# Mutations of a helical minibinder against a DUF3060 domain-containing protein

The starting design is a 70-residue minibinder that lays two helices across the strands of its target, a DUF3060 domain-containing protein from an Alphaproteobacteria bacterium.

Target sequence: MARRASVFAAVLAGAAGMTAAAQASVNFAGTNSSFAGDCGGQDASLAGSGNAVTIRGDCRSLQIFGDGNRVLVDMAAGGSIKVYGSNNQVSWSSQGEVEVTTNGPGNTVSRAR

Starting design: SAEEKIAELMKIYTIIKKTFENILERLVKLGIISKEEAEKIEKEFREKLAEIALEIVNEIEKQEEEEEEQ

Here is the predicted structure of the unmutated complex.
Amino acid sequence: MARRASVFAAVLAGAAGMTAAAQASVNFAGTNSSFAGDCGGQDASLAGSGNAVTIRGDCRSLQIFGDGNRVLVDMAAGGSIKVYGSNNQVSWSSQGEVEVTTNGPGNTVSRAR
Amino acid sequence: SAEEKIAELMKIYTIIKKTFENILERLVKLGIISKEEAEKIEKEFREKLAEIALEIVNEIEKQEEEEEEQ
Repeated sequence: MARRASVFAAVLAGAAGMTAAAQASVNFAGTNSSFAGDCGGQDASLAGSGNAVTIRGDCRSLQIFGDGNRVLVDMAAGGSIKVYGSNNQVSWSSQGEVEVTTNGPGNTVSRAR
Repeated sequence: SAEEKIAELMKIYTIIKKTFENILERLVKLGIISKEEAEKIEKEFREKLAEIALEIVNEIEKQEEEEEEQ
């Protein structure tokens, strides 16, 4: 698992390969805004409308509530995407299968890679 | 079901959003606030509303999981 593989540290000042990659869920809320983040193999959520969002880090889950969002996301194999709202566009990439659930009209969730 | 509850939440979310927009529009016409002020207030409101709505979705899904475990 990507989080479990974080045992090898990406350490700052060039001294040692210590553990401790930062891991953080992403929780973004916005309107007509742009956001880029890294979920660190954990969960991601987006609330709002008209946002352009890019999330890296092989997320195990992505939840979206709102309208007219455009999202690019790296998903872990076996992860899940849940979209609530209308006219959202989600482009996801993964090394494996991803479960997708949508609720509401006009949502497009498609695999980029 | 959780799907039915979430659908109802989405209807309520839409009603709240449209109603607030209407109120702000009337306040602008009456000169109580400027159009620029109304746009800023609407943006902040929509962010908070969507954020709370997503929290409610998570509560609904958690309730569903607890019911399935019984």

Binder residues I6, M10 and Y13 on helix 1 and A53, L54 and V57 on helix 2 cover an aromatic patch formed by target F65 and Y84. Polar contacts surround it: binder K17 pairs with target D67, binder E61 pairs with target K82, and binder K43 and E47 hydrogen-bond to target T31. All structures and changes in binding described here are computed predictions, unchecked by experiment. Each variant is made from and compared with the parent, the best design so far.

1. E to Y at position 47 with N to F at position 58 comes out behind in the prediction. In the parent, these helix 2 residues hydrogen-bond to the target's T31 backbone and to its Q63, respectively. Aromatic rings may fit these polar sites poorly, but the variant cannot be placed reliably, so its contacts are unknown.

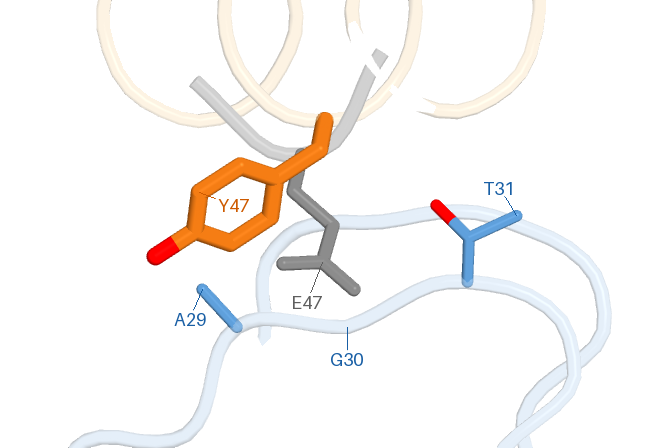
E to Y at position 47, with the old side chain in gray, the new one in orange, and target A29, G30 and T31 in blue. Each close-up shows one of several predicted models, with close polar atoms joined by dashes; the text goes by what most predictions agree on, which may be fewer bonds.

2. M to N at position 10 and V to H at position 57 give a large predicted loss. Both original side chains rest on target F65 and Y84, one from each helix. No dependable binding mode emerges, plausibly because polar groups are costly to bury against these rings.

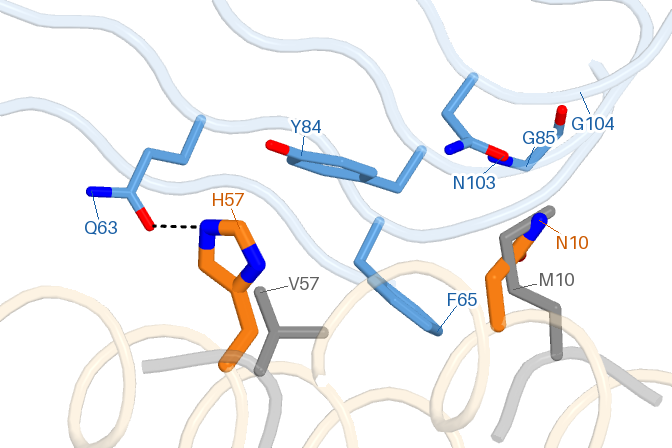
M to N at position 10 and V to H at position 57, with target F65, Y84 and N103.

3. Changing K to I at position 17 and E to Q at position 47 is predicted to weaken binding. Isoleucine cannot keep the lysine's salt bridge to target D67, while glutamine removes a charge beside target G30 and T31. Either change could matter, and the variant's placement is uncertain.

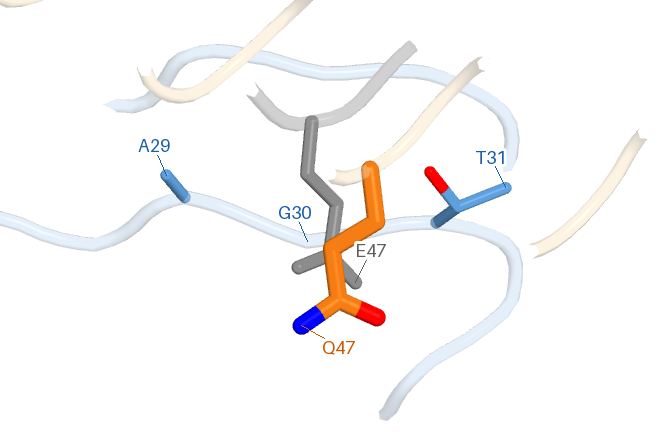
E to Q at position 47, beside target A29, G30 and T31.

4. With A to Y at position 53 and N to L at position 58, the variant is far inferior by the score. It has no well-defined position on the target. Tyrosine may be too large for the space alanine fills against target F65, and leucine cannot reproduce the asparagine's hydrogen bond to target Q63.

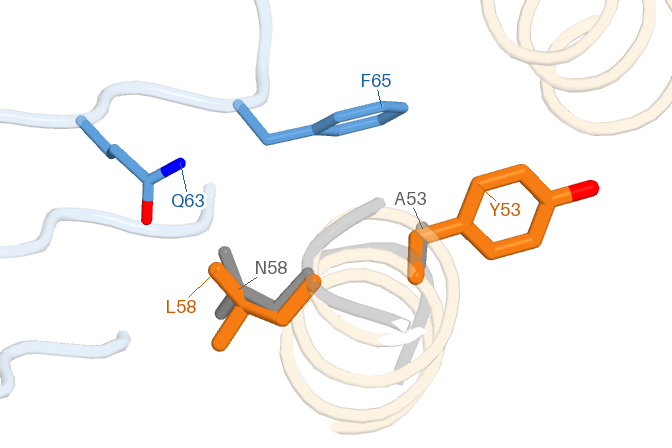
A to Y at position 53 and N to L at position 58, laid onto the parent's pose, with target Q63 and F65.

5. A to K at position 53, alone, is predicted to diminish binding sharply. The model yields no trustworthy arrangement of the two proteins. Since the parent's alanine lies directly against target F65, a long, charged side chain probably keeps helix 2 from settling there. The starting design remains the parent.

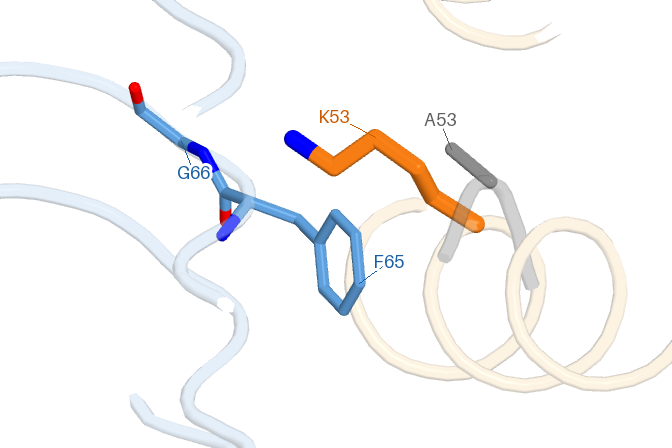
A to K at position 53, near target F65 and G66.

6. K to G at position 43 is a predicted gain and is carried forward. Glycine keeps the backbone hydrogen bond to target T31 but gives up the lysine's other contacts with it. Farther along helix 2, R46 gains a salt bridge to target D67, E47 a hydrogen bond to target T31, and A50 contact with target F65. Removing the long side chain may let the helix seat more favorably.

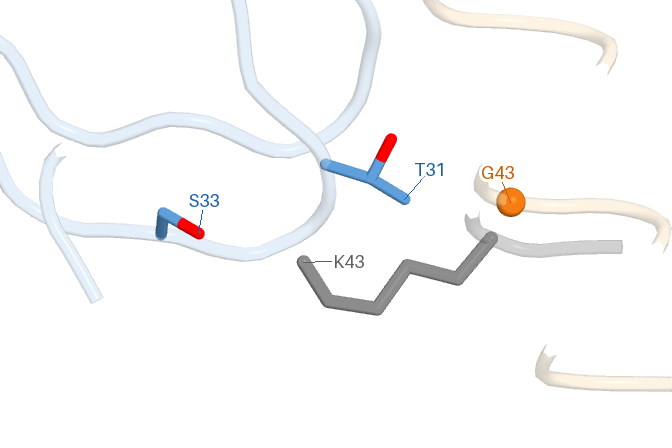
K to G at position 43, with target T31 and S33.

7. Y to M at position 13 plus G to P at position 43 comes out behind the new parent in the prediction. The tyrosine lies against target F65 and hydrogen-bonds to target D67, whereas methionine only grazes F65. Proline touches target T31 but lacks glycine's backbone hydrogen bond to it. Both sites lose polar contacts, so either could contribute.

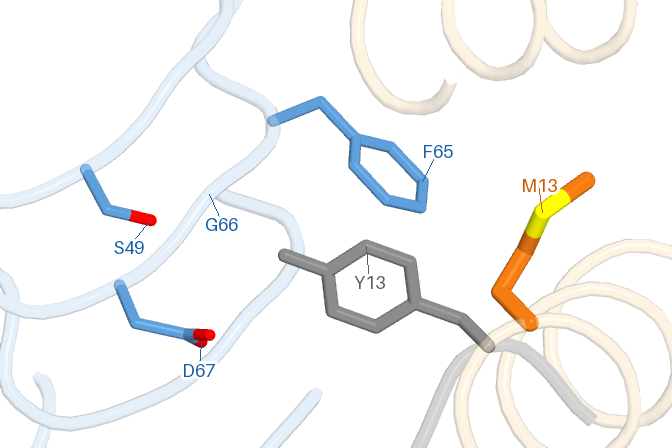
Y to M at position 13, among target S49, F65, G66 and D67.

8. Y to F at position 13 and E to D at position 47 are predicted to weaken binding greatly. Phenylalanine lacks the hydroxyl that can bond to target D67, and the shorter aspartate may not reach target T31 as glutamate does. These explanations are tentative because the modelled complex is unreliable.

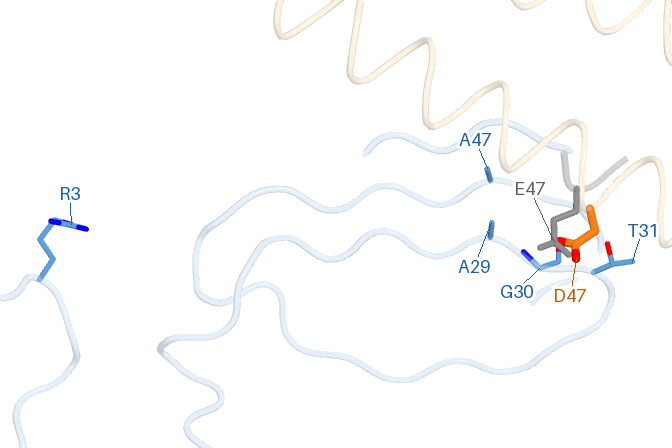
E to D at position 47, with target A29, G30, T31 and A47.

9. R to L at position 46, E to Y at position 47, A to M at position 50 and E to Q at position 61 together produce a large predicted loss. They remove the charges that pair with target D67 and K82, and add bulk near target G30 and A47. Without a credible placement, the effects of lost salt bridges and possible crowding cannot be separated.

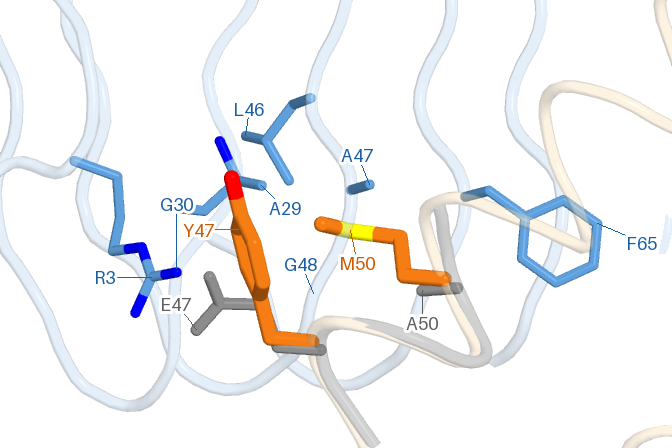
E to Y at position 47 and A to M at position 50, laid onto the parent's pose, with target A29, G30, A47 and F65.

10. E to I at position 3 with R to P at position 46 falls far behind in the prediction. Position 3 goes from no stable contact to brushing target N103, while proline forfeits the salt bridge to target D67. Binder Y13 also loses its bond to D67 and binder A50 leaves target F65, although binder K17 gains a hydrogen bond to target S49. Proline within helix 2 may distort the backbone and displace these contacts.

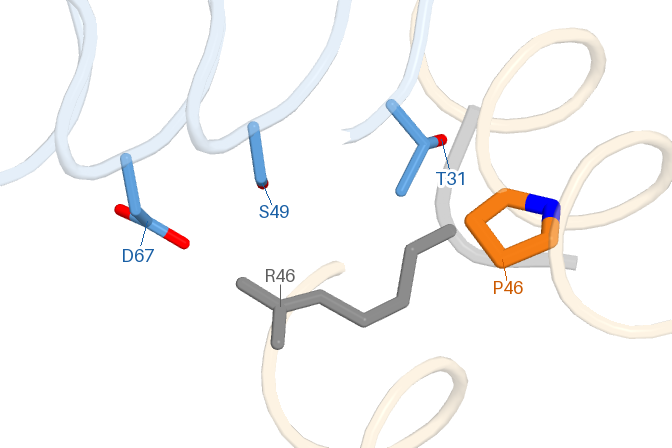
R to P at position 46, near target T31, S49 and D67.

11. The single mutation Y to R at position 13 is inferior by the score. Arginine still lies against target F65 and replaces the hydrogen bond to target D67 with a salt bridge, so the contacts alone do not explain the result. A rigid aromatic ring may suit this surface better than a flexible, charged chain.

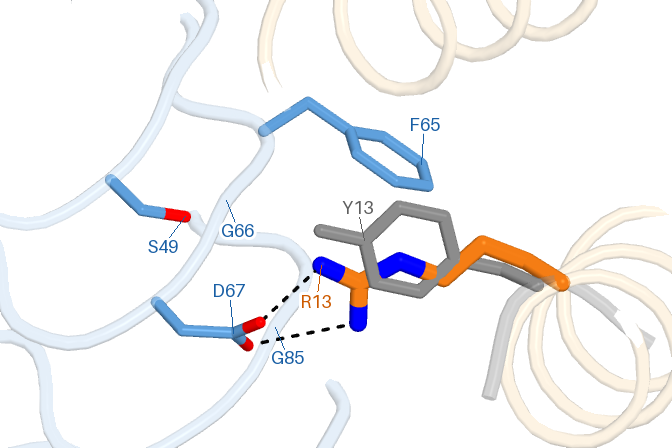
Y to R at position 13, with target F65, G66, D67 and G85.

12. M to F at position 10, R to Y at position 46, A to L at position 53 and V to T at position 57 are predicted to diminish binding severely. The variant finds no convincing fit. Positions 10, 53 and 57 all meet target F65 in the parent, so added bulk and a hydroxyl may disturb that packing. Tyrosine also cannot form the arginine's salt bridge to target D67.

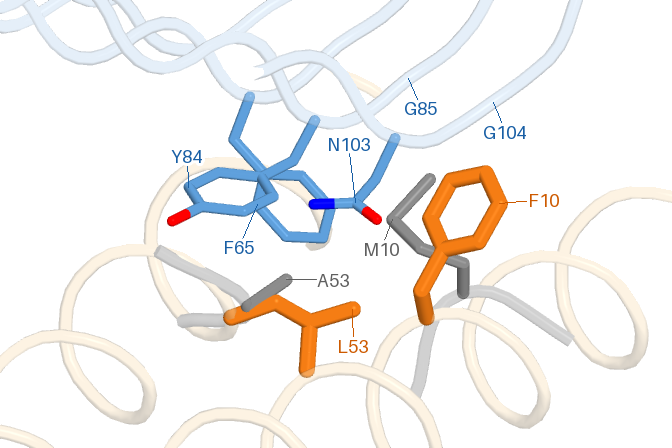
M to F at position 10 and A to L at position 53, with target F65, Y84 and N103.

13. For A to R at position 7 with E to H at position 47, the predicted loss is large. In the parent, the alanine only skims target N103, while the glutamate covers target A29 and G30 and bonds to target T31. The replacements may be hard to accommodate, but the structure is too uncertain to show which is responsible. Variant 6 remains the parent.

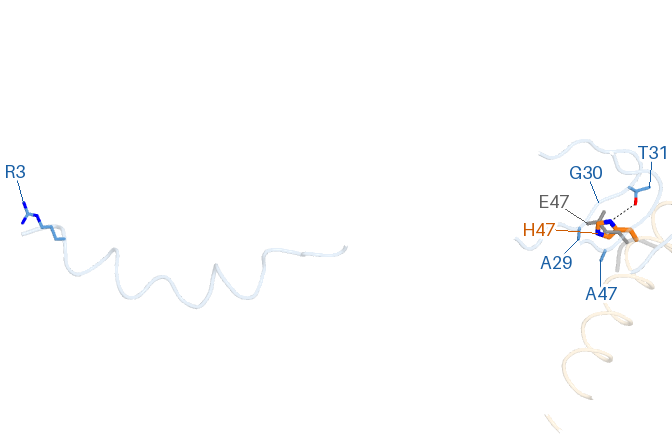
E to H at position 47, beside target A29, G30, T31 and A47.

14. M to V at position 10 and E to S at position 47 are predicted to strengthen binding, and both are kept. Valine stays on target F65 and N103 but leaves target Y84. Serine trades the glutamate's firmer contacts for light ones around target A29, G30, T31, A47 and G48. Binder Y13 and K17 now press against target D67, while binder A50 loses contact with F65. Smaller side chains may ease the overall fit, though neither mutation is tested alone.

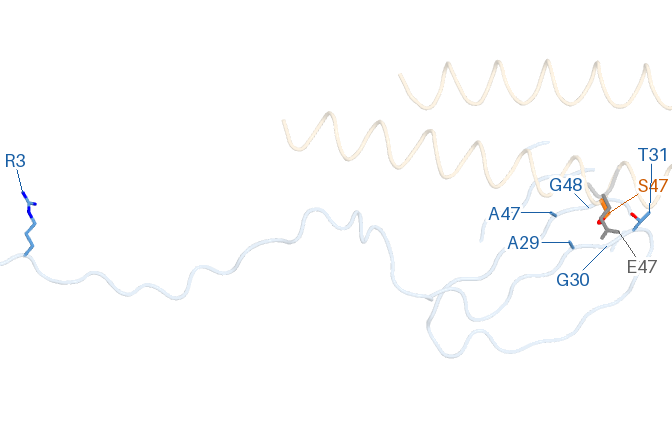
E to S at position 47, with target A29, G30, T31, A47 and G48.

15. Combining A to S at position 7, T to L at position 14, A to S at position 50 and N to Q at position 58 comes out ahead in the prediction, giving a new parent. Leucine reaches target loop residue P105, where threonine has no stable contact. Position 50 exchanges contact with target A47 for contact with target F65 and a hydrogen bond to the target's G48 backbone. Position 7 still only brushes target N103, and position 58 loses its bond to target Q63. Elsewhere, binder V10 meets target Y84, binder K17 and S47 gain hydrogen bonds to target S86 and G30, respectively, and binder R46 loses its bond to target S49. The added contacts plausibly outweigh the losses.

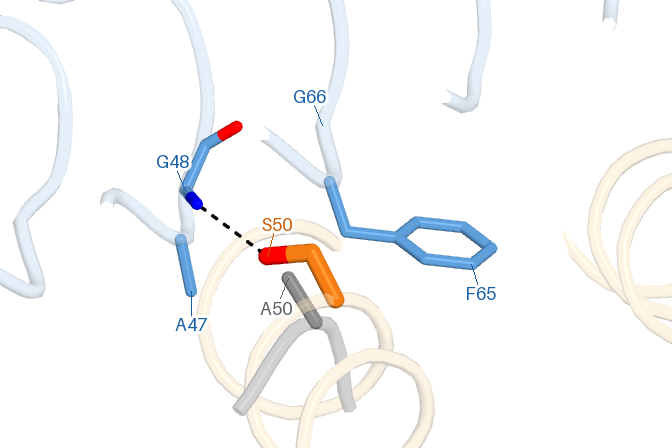
A to S at position 50, among target A47, G48, F65 and G66.

16. L to Y at position 9, K to R at position 17, R to Q at position 46 and S to Y at position 47 make a variant far inferior by the score. Position 9 still meets target F65, and glutamine settles against target S49. Position 17 keeps its salt bridge to target D67 but loses its bond to target S86. Y47 covers target A29 and G30 without the serine's hydrogen bonds. Its bulk may shift helix 2, since binder S50 moves from target F65 to target A47 and binder E51 leaves target A29. The parent is unchanged.

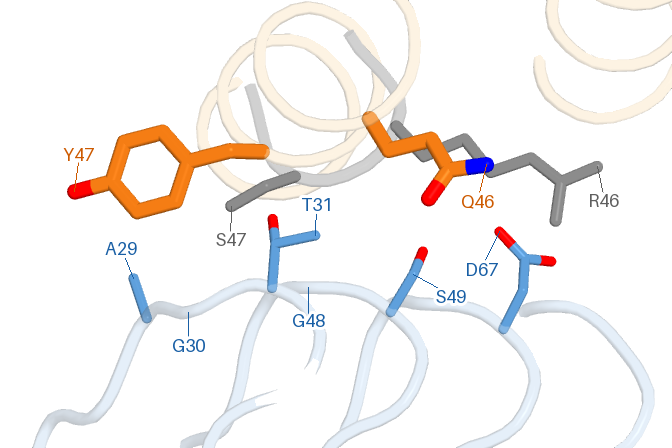
S to Y at position 47 and R to Q at position 46, with target A29, G30, T31, S49 and D67.

17. A to G at position 38 with R to I at position 46 is predicted to boost binding, and both are retained. Position 38 has no stable target contact before or after. Isoleucine rests on target S49, which the arginine only grazes. Binder Y13 gains contact with target G66 and G85, and binder S47 with target G48. However, binder K17 loses its bond to target S86, and binder S50 loses its bond to G48 and its contact with target F65. Closer packing may compensate, but the gain cannot be assigned to either mutation.

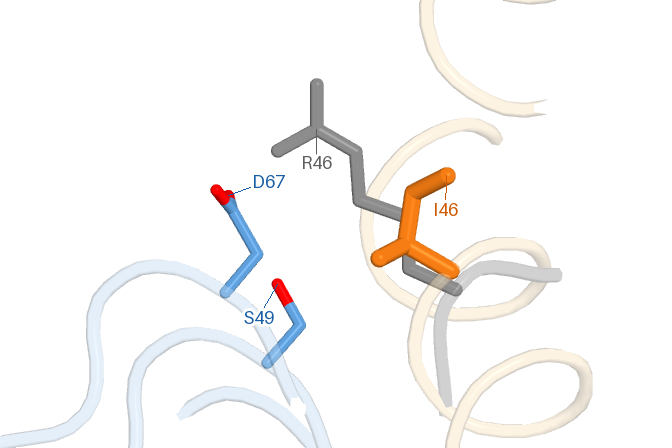
R to I at position 46, with target S49 and D67.

Variant 17 is the best design overall. It comes out far ahead of the starting design in the prediction, and its interface is modelled with confidence.

Final design: SAEEKISELVKIYLIIKKTFENILERLVKLGIISKEEGEKIEGEFISKLSEIALEIVQEIEKQEEEEEEQ

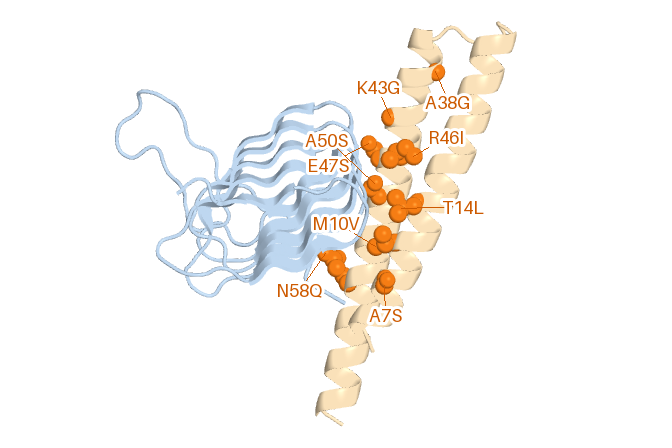
The whole final complex, with the target in pale blue, the binder in pale orange, and side chains that differ from the start as orange spheres.

Against this target, the predictions favor a close-fitting, largely nonpolar cover for target F65 and Y84, supplied by binder I6, L9, V10, Y13, A53, L54 and V57. Single mutations support tyrosine over arginine at position 13 and alanine over lysine at position 53. At the rim, the favored design keeps a positive charge at position 17 for target D67 and a negative one at position 61 for target K82, with leucine at position 14 on target P105 and serine at position 7 bonding to target N103.

Where helix 2 crosses the target's small residues G30, T31, A47, G48 and S49, the predictions favor glycine at position 43, serines at positions 47 and 50, and isoleucine at position 46, although only the glycine is tested alone. They argue against enlarging position 53. On the weaker evidence of combined mutations, they also disfavor aromatic rings at position 47, polar side chains at positions 10 and 57, and proline in helix 2.